# Edits to a minibinder against an FCP1 homology domain

The binder covered a strand of the target and the loops and helices around it. The target was an FCP1 homology domain-containing protein from Candidatus Woesebacteria, and the binder an 88-residue miniprotein. All structures and outcomes here came from computation, not from an assay.

Target sequence: MKEIQKGLITDFDNILVKTSDFVARHIFHTCDKLKIERPDGETVVDILVRRNLPFDKIFTELFGEQGPKILESYREDALETPYEATEGTVSLVGTLYKNGDRIVIVSNRTNKLQERLVQAGYNPKWFLAIIQPEVPKPDKEAYTGAIKLLHGQGVDRQYIYIIGDSIDDLEACPSDLVDNFYALTQDPKLIEMFERAGVKRTNIVDSFQNLPFLTTGNGRN

Starting binder: MTAKFTVRLISSKGIIEYTAKTGPKVLSSVDLDGLSPDIELIEVIVDYSDEVDGEDSITYSELIDQAIAVAQKFRERGFDVSPIIRKK

This is the structural model for those sequences.
């Protein structure tokens, strides 16, 4: 009997790589370099994690009219440092691939995703595909392509799992898959928001390593 | 739906790009056994739409299978390639 094949739909930013951590640290670095006061840490977390502002709006929100100048300085050396992979995730994704599980990236990013994936230590062949939806999250059609792809590879819908770090990811999730949606966050306010939106507390995890459908066989029932 | 399959061979000497309406056709444009050792990166990009151009429709399942097959031909030759699939 063939083992039941799992399908995983994952984002790139803040799931496979520590995007918000990098951005926050580099904002503080840029402030130190320019000898200006660092913004309040809770304000930065709110903007990057909870509100999920587009990157080009972050600097105006934090610094007002000085934002564009500070962003210019931010960019002078940001590209010299690769994004760091989320802890333990490179080896976990590699293990999922070797076990025959199917992994699809769904990301709103428009540029350089494969290069940054490699820089973070992932092997591109571990992923069945990278899908940039034409209609981005939180639109309900954002995951349609990935779900069809996984079905075409023999993955039953009940064994498709979706991992997100934001309410936009949850809102894009088909309502019949909410029980298979997992939120990756340590932020207490975001945890509360996910619970209010119908995500079970057991589906809110603080690390990729704690996802219960990984190699433990939970998705084989 | 209709599709455009793009293969880009990226090296220090520049980018060579092939496009076709199907995976097999884009592969036939590439000399797979004579790939330059200078190639640093290969991209496989599939752009698709719900438009119907005559009666030559491709199902989403067929499009996905072809995208994977194109990428697999380069993987067999040592290139780490993941197809990028975009709705236009």
């Amino acid at each position: 009997m063939k083992e039941i094949q799992k399908g995983l739909i994952t984002d790139f930013d803040n799931i496979l790589v520590k995007t918000s951590d990098f951005v926050a640290r580099h904002i503080f670095h840029t402030c130190d370099k320019l000898k200006i006061e660092r913004p309040d840490g809770e304000t930065v977390v709110d903007i990057l994690v909870r509100r999920n502002l587009p990157f080009d709006k972050i600097f105006t929100e934090l610094f007002g009219e000085q934002g564009p100048k500070i962003l210019e300085s931010y960019r002078e050396d940001a590209l010299e440092t690769p994004y760091e992979a989320t802890e333990g995730t490179v080896s976990l994704v590699g293990t999922l691939y070797k076990n025959g599980d199917r992994i699809v990236i769904v990301s709103n990013r428009t540029n350089k995703l494969q290069e940054r994936l490699v820089q973070a230590g992932y092997n591109p062949k571990w992923f069945l595909a990278i899908i940039q939806p034409e209609v981005p999250k939180p639109d309900k059609e954002a995951y349609t392509g990935a779900i069809k792809l996984l079905h075409g590879q023999g993955v039953d819908r009940q064994y498709i799992y979706i991992i997100g770090d934001s309410i936009d990811d949850l809102e894009a999730c088909p309502s019949d898959l909410v029980d298979n949606f997992y939120a990756l966050t340590q932020d207490p306010k975001l945890i509360e928001m996910f619970e209010r939106a119908g995500v079970k507390r057991t589906n809110i995890v603080d690390s990729f390593q704690n996802l219960p459908f990984l190699t433990t066989g939970n998705g084989r029932n | 739906m209709t599709a455009k399959f793009t293969v880009r061979l990226i090296s220090s000497k520049g980018i060579i790009e092939y496009t076709a309406k199907t995976g097999p056709k884009v592969l036939s444009s590439v000399d797979l056994d004579g790939l330059s050792p200078d190639i640093e990166l290969i991209e496989v990009i599939v752009d698709y739409s719900d438009e119907v151009d005559g009666e030559d429709s491709i199902t989403y399942s067929e499009l996905i299978d072809q995208a994977i097959a194109v990428a697999q031909k380069f993987r067999e030759r040592g290139f780490d390639v993941s197809p990028i699939i975009r709705k236009k």

At the start, the binder's fourth strand paired with the target's: binder Pro83 and Ile85 made backbone hydrogen bonds along target Ile130 and Gln132. The side chains of binder Pro83, Ile84 and Ile85 rested on target Ala129, Ile130 and Ile131, respectively. Each candidate was compared with the best design so far.

## V81A

In silico, V81A should lower affinity. Neither side chain, on the fourth strand, held a steady target contact. Binder Tyr48 gained hydrogen bonds to the backbone of target Pro133 and Glu134, so the contacts did not explain the decline.

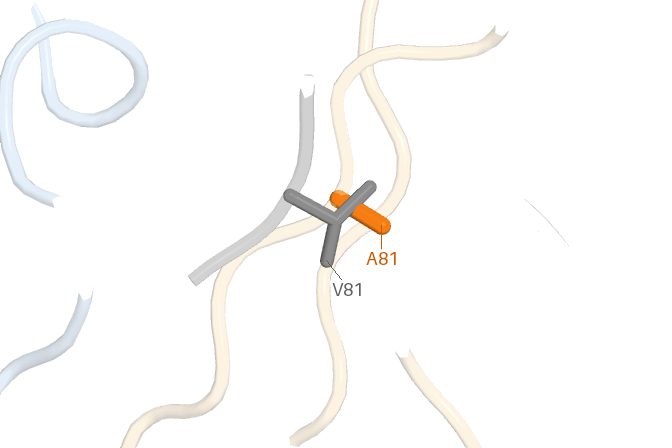
V81A with the old binder laid onto the new pose and no target residue near enough to draw; close-ups show old side chains gray, new ones orange and target residues blue. Throughout, dashed lines are the polar contacts of just the one model drawn; the text counts only contacts that most of the models share.

## Y60S

For the Y60S variant, binding probably deteriorated. Tyr60, on the second helix, had only grazed target Ile131, and with serine the complex could not be modeled reliably. The ring's bulk may have mattered despite its light contact.

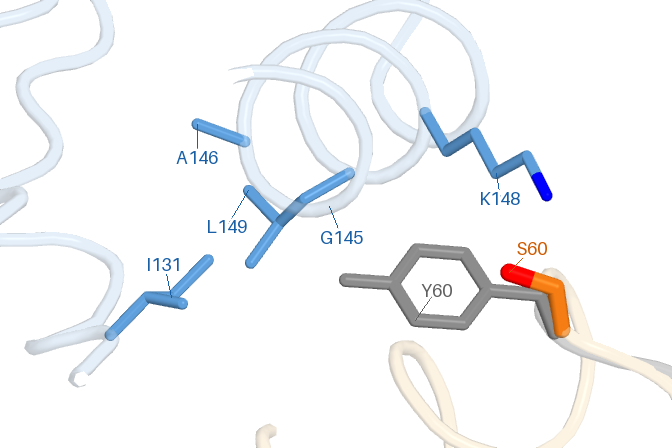
Y60S laid onto the earlier pose, near target Ile131, Gly145, Lys148 and Leu149.

## D80L

D80L was predicted to weaken binding greatly. Asp80, in the loop before the fourth strand, had brushed target Lys125. Leucine removed a negative charge beside that lysine, and the binder's placement became uncertain.

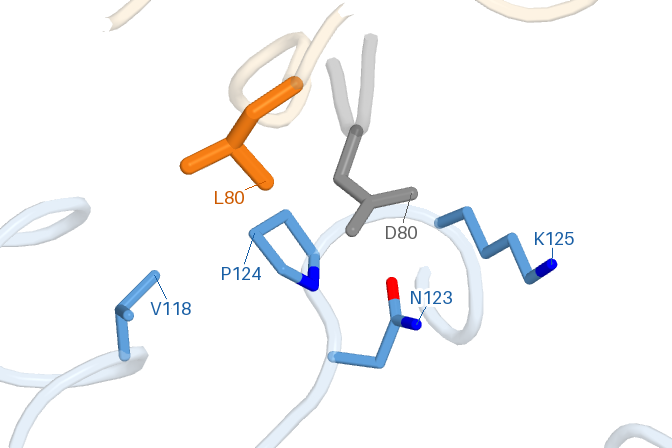
D80L laid onto the earlier pose, near target Asn123, Pro124 and Lys125.

## I85F

Modeling suggested that I85F loosened binding considerably. Ile85 had paired with the target strand and leaned on target Ile131; phenylalanine gave no dependable pose. A rigid ring may not have fitted where the branched, strand-favoring isoleucine did.

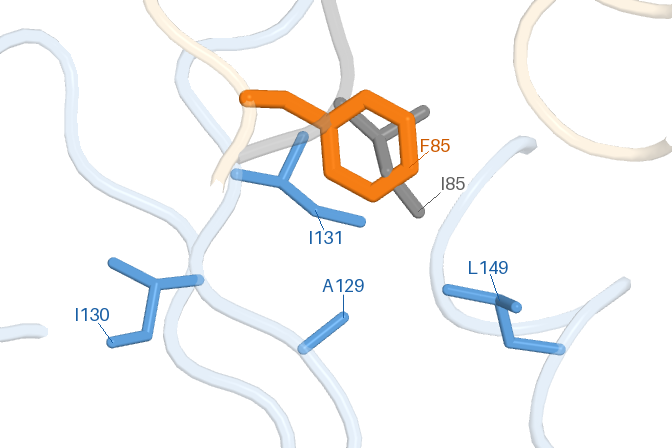
I85F beside target Ala129, Ile130, Ile131 and Leu149.

## D80E

In silico, D80E should lower affinity sharply. Glutamate kept the charge near target Lys125 but added a methylene, and no trustworthy pose emerged. Charge alone was apparently insufficient; aspartate's length or its effect on the loop may also have counted.

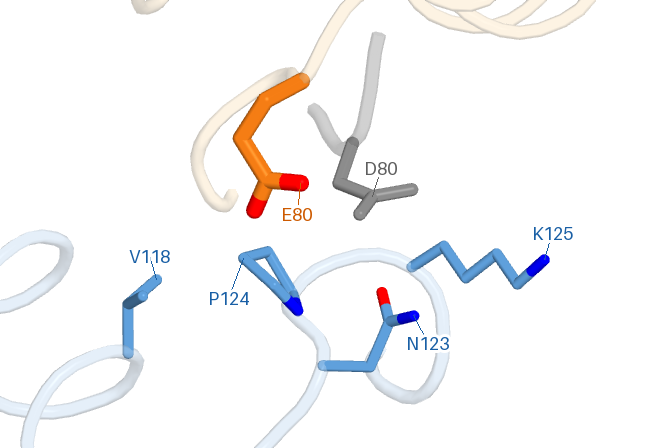
D80E laid onto the earlier pose, near target Asn123, Pro124 and Lys125.

## R86H

With R86H, binding probably persisted about unchanged. On the fourth strand, histidine settled against target Gln132, which arginine had only skimmed. Binder Ile42 and Asp80 gained hydrogen bonds to target Gln114 and Asn123, respectively, while binder Pro83 lost its packing on target Ala129. The edit was not kept.

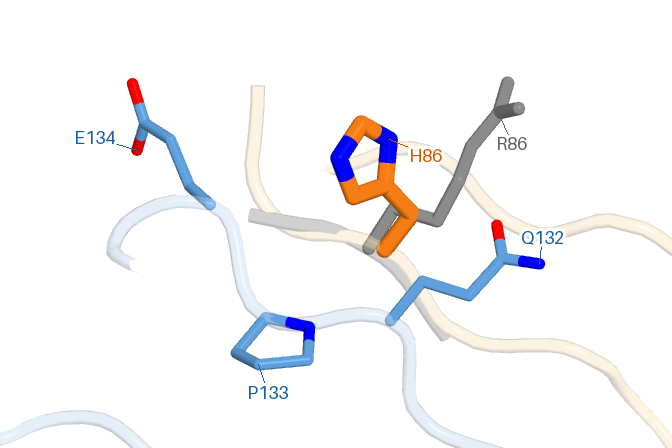
R86H beside target Gln132, Pro133 and Glu134.

## S82I

S82I was predicted to strengthen binding. Serine, on the fourth strand, had hydrogen-bonded to the backbone of target Phe127. Isoleucine instead nestled against target Pro124, Phe127 and Ile130, and covering this nonpolar patch was plausibly worth more. Hydrogen bonds also appeared from binder Glu43 to target Gln114, and from binder Tyr48 to the backbone of target Pro133 and Glu134. S82I was carried forward.

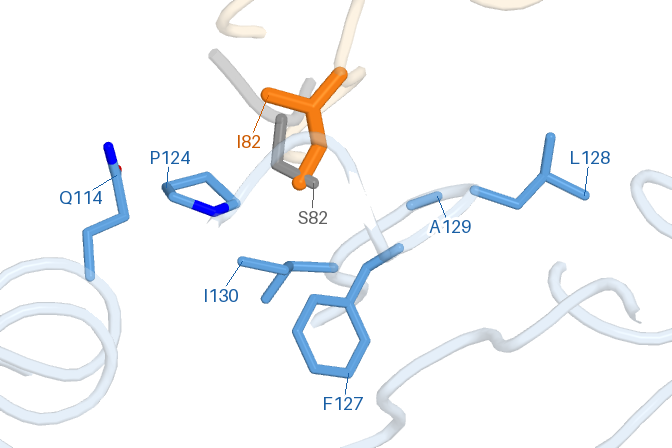
S82I among target Pro124, Phe127 and Ile130.

## R75M

The modeled complex suggested that R75M loosened binding. From the second helix, Arg75 had hydrogen-bonded to the backbone of target Leu128. Methionine, whose side chain has no such donor, made no lasting contact, which likely explained the loss.

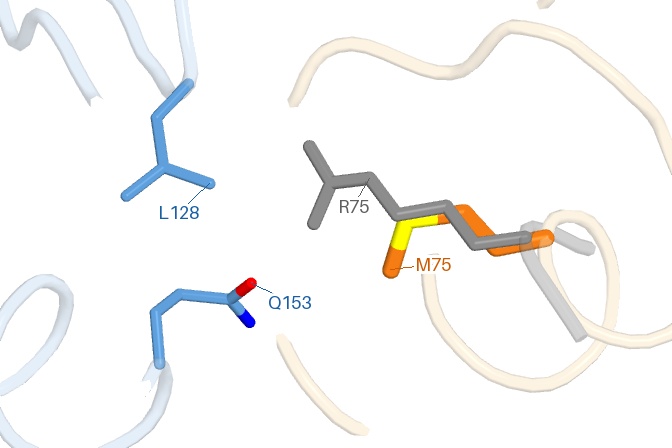
R75M near target Leu128 and Gln153.

## D80K

In silico, D80K should lower affinity substantially. In the best design so far, Asp80 formed a salt bridge with target Lys125. Lysine put like charges together, a plausible further cost of losing aspartate, and the pose was left unresolved.

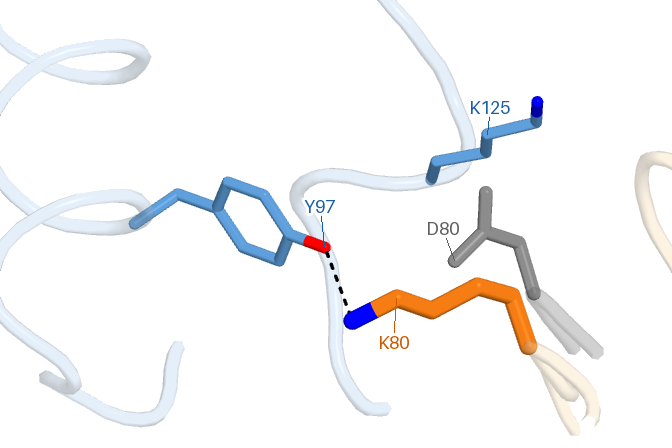
D80K near target Tyr97 and Lys125.

## I84R

For I84R, binding probably deteriorated severely. Ile84 had lain against target Gln114 and Ile130, whereas arginine yielded no credible complex. A long, charged side chain presumably suited this partly nonpolar site poorly.

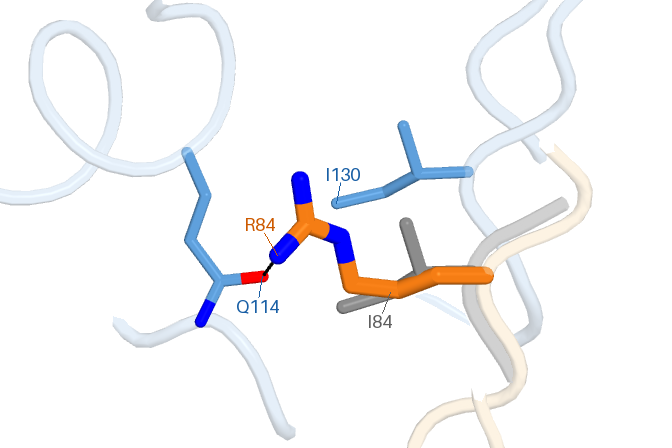
I84R beside target Gln114 and Ile130.

## I64V

I64V was predicted to leave binding about the same. Ile64, on the second helix, had pressed against target Gly145 and Lys148; the shorter valine just reached Gly145. That packing appeared to contribute little, and isoleucine stayed.

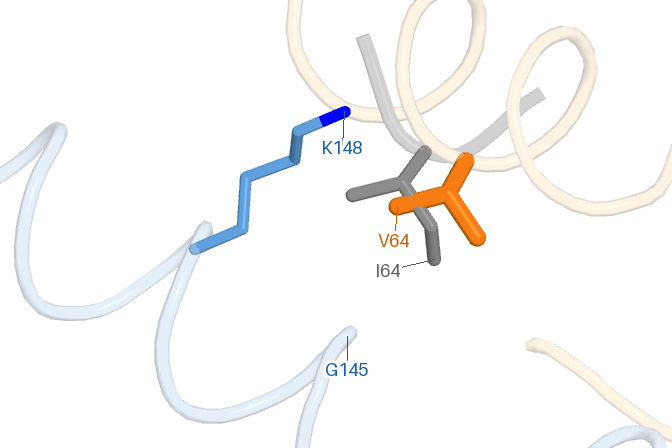
I64V near target Gly145 and Lys148.

## Y60W

Modeling suggested that Y60W tightened binding. In the best design so far, Tyr60 rested on target Glu134; tryptophan spread across target Ile131, Pro133 and Glu134. Together with the serine result, this implied a site that rewarded a broad ring. Y60W was kept alongside S82I.

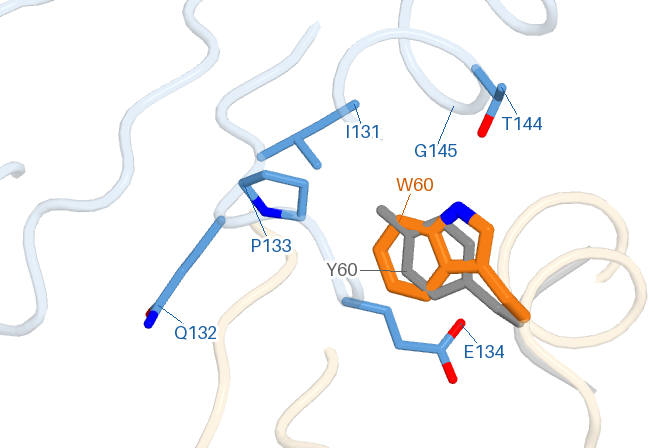
Y60W beside target Ile131, Pro133 and Glu134.

## M1F

In silico, M1F should lower affinity greatly. Both N-terminal side chains touched target Glu134, though the candidate lost a hydrogen bond from binder Arg86 to target Gln114. The contacts did not account for so large a drop.

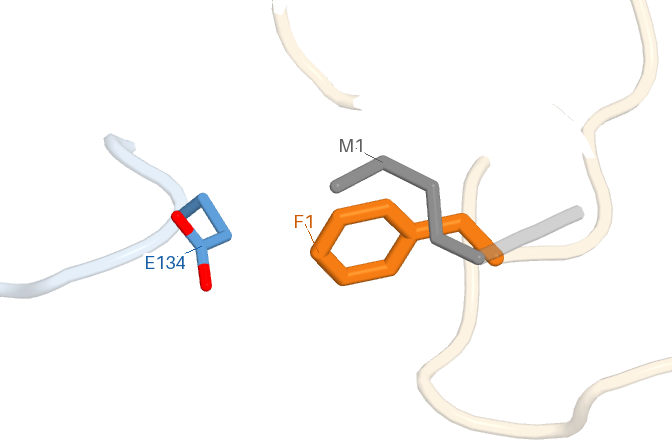
M1F beside target Glu134.

## D80H

With D80H, binding probably deteriorated. Histidine stayed against target Lys125 but lost the salt bridge, and a new hydrogen bond from the backbone of binder Glu40 to that lysine did not compensate. Again, a short acidic side chain seemed the better fit.

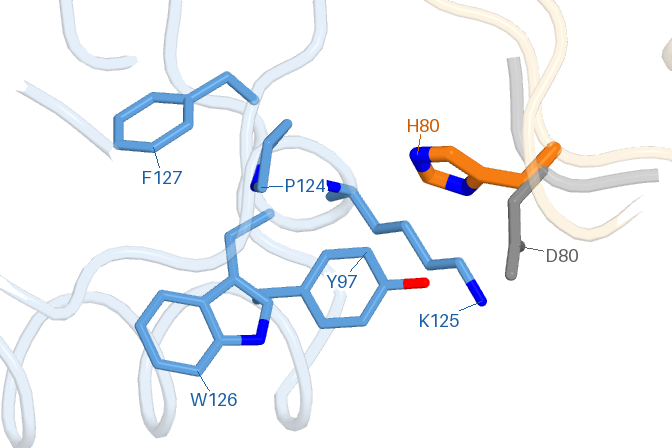
D80H near target Tyr97, Pro124 and Lys125.

## E43W

E43W was predicted to weaken binding greatly. On the third strand, tryptophan lay against target Gln114, which glutamate barely reached in this design. However, binder Ile82 lost contact with target Phe127, and binder Arg86 its bond to Gln114. The bulky ring may have disturbed the neighboring fit.

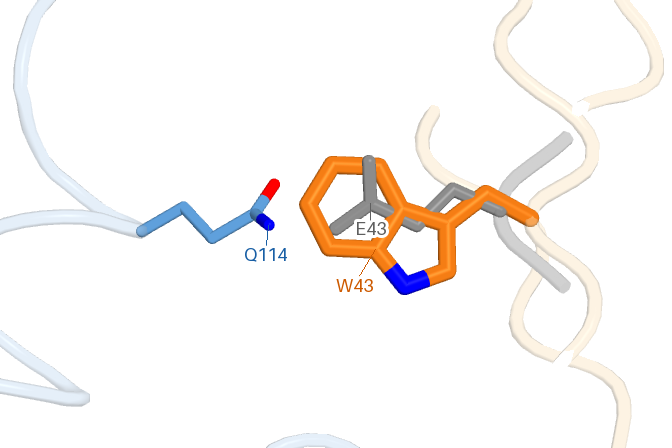
E43W beside target Gln114.

## L41I

The modeled complex suggested that L41I loosened binding. Both isomers, on the third strand, contacted target Lys125, while binder Arg86 lost its bond to target Gln114. Side-chain shape may have mattered, but the contacts offered no clear cause.

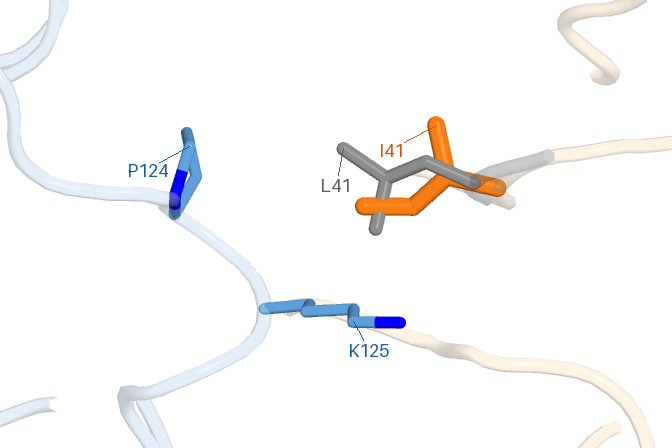
L41I near target Pro124 and Lys125.

## L41F

In silico, L41F should lower affinity. Phenylalanine lay against target Pro124, giving up leucine's contact with target Lys125. Since isoleucine had kept that contact and also fared worse, leucine's particular shape seemed more important than hydrophobicity alone.

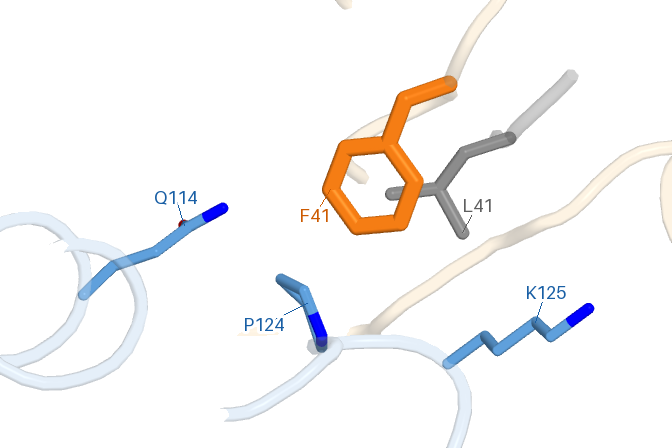
L41F near target Gln114, Pro124 and Lys125.

## P83V

For P83V, binding probably improved greatly. Valine retained proline's contact with target Ala129 and backbone bond to target Ile130, and added a backbone bond to target Leu128. Proline lacks an amide hydrogen, so supplying one likely extended the strand pairing. Binder Arg75 also gained contact with target Gln153, while binder Ile84 lost its packing on target Gln114 and Ile130, and binder Arg86 its bond to Gln114. P83V was kept.

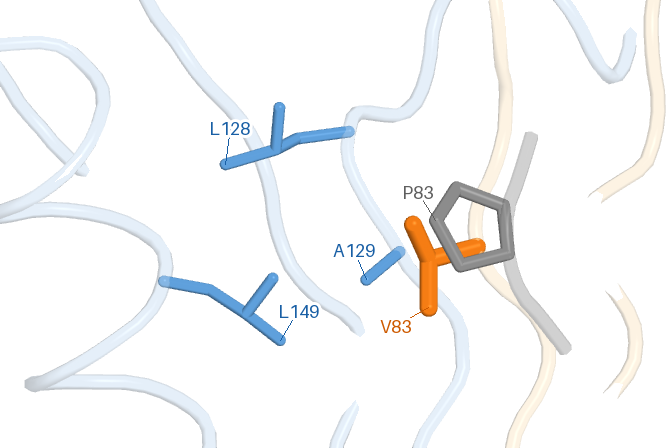
P83V beside target Leu128, Ala129 and Leu149.

## The final design

The best design overall combined S82I, Y60W and P83V. It was predicted to bind far better than the start, with a confidently modeled interface.

Final binder: MTAKFTVRLISSKGIIEYTAKTGPKVLSSVDLDGLSPDIELIEVIVDYSDEVDGEDSITWSELIDQAIAVAQKFRERGFDVIVIIRKK

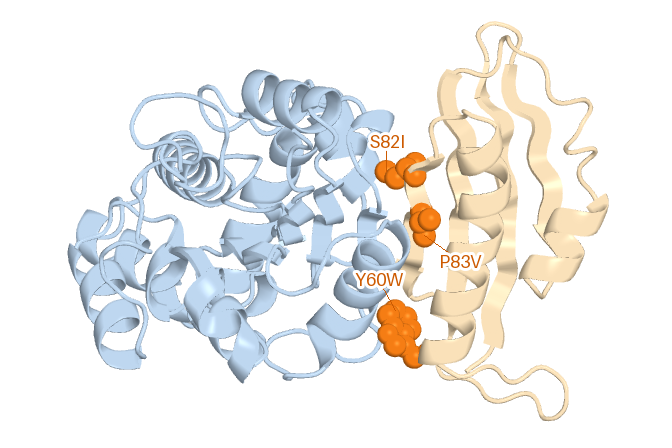
The final complex, with the target pale blue, the binder pale orange and side chains that differ from the start as orange spheres.

## What this target wants from a binder

The predictions favored a strand paired along target Leu128 to Gln132, with branched nonpolar side chains: binder Ile82 on the Pro124, Phe127 and Ile130 patch, Val83 on Ala129 with its backbone amide available, and Ile85 on Ile131. Beside that strand, they favored a broad aromatic at binder position 60, aspartate at 80 and leucine at 41 against target Lys125, and a long hydrogen-bond donor at 75 for the target's Leu128 backbone.

In the final model, binder Tyr48 also bonded to the target backbone from Gln132 to Glu134, and binder Ser61, Asp65 and Ile68 surrounded target Lys148, though none was edited. Binder positions 64 and 86 tolerated the substitutions tried.

The predictions argued against proline at binder position 83, arginine at 84, shrinking 60 or 81, and aromatic rings at 1, 41, 43 or 85. They also disfavored every replacement tried for Asp80, even glutamate.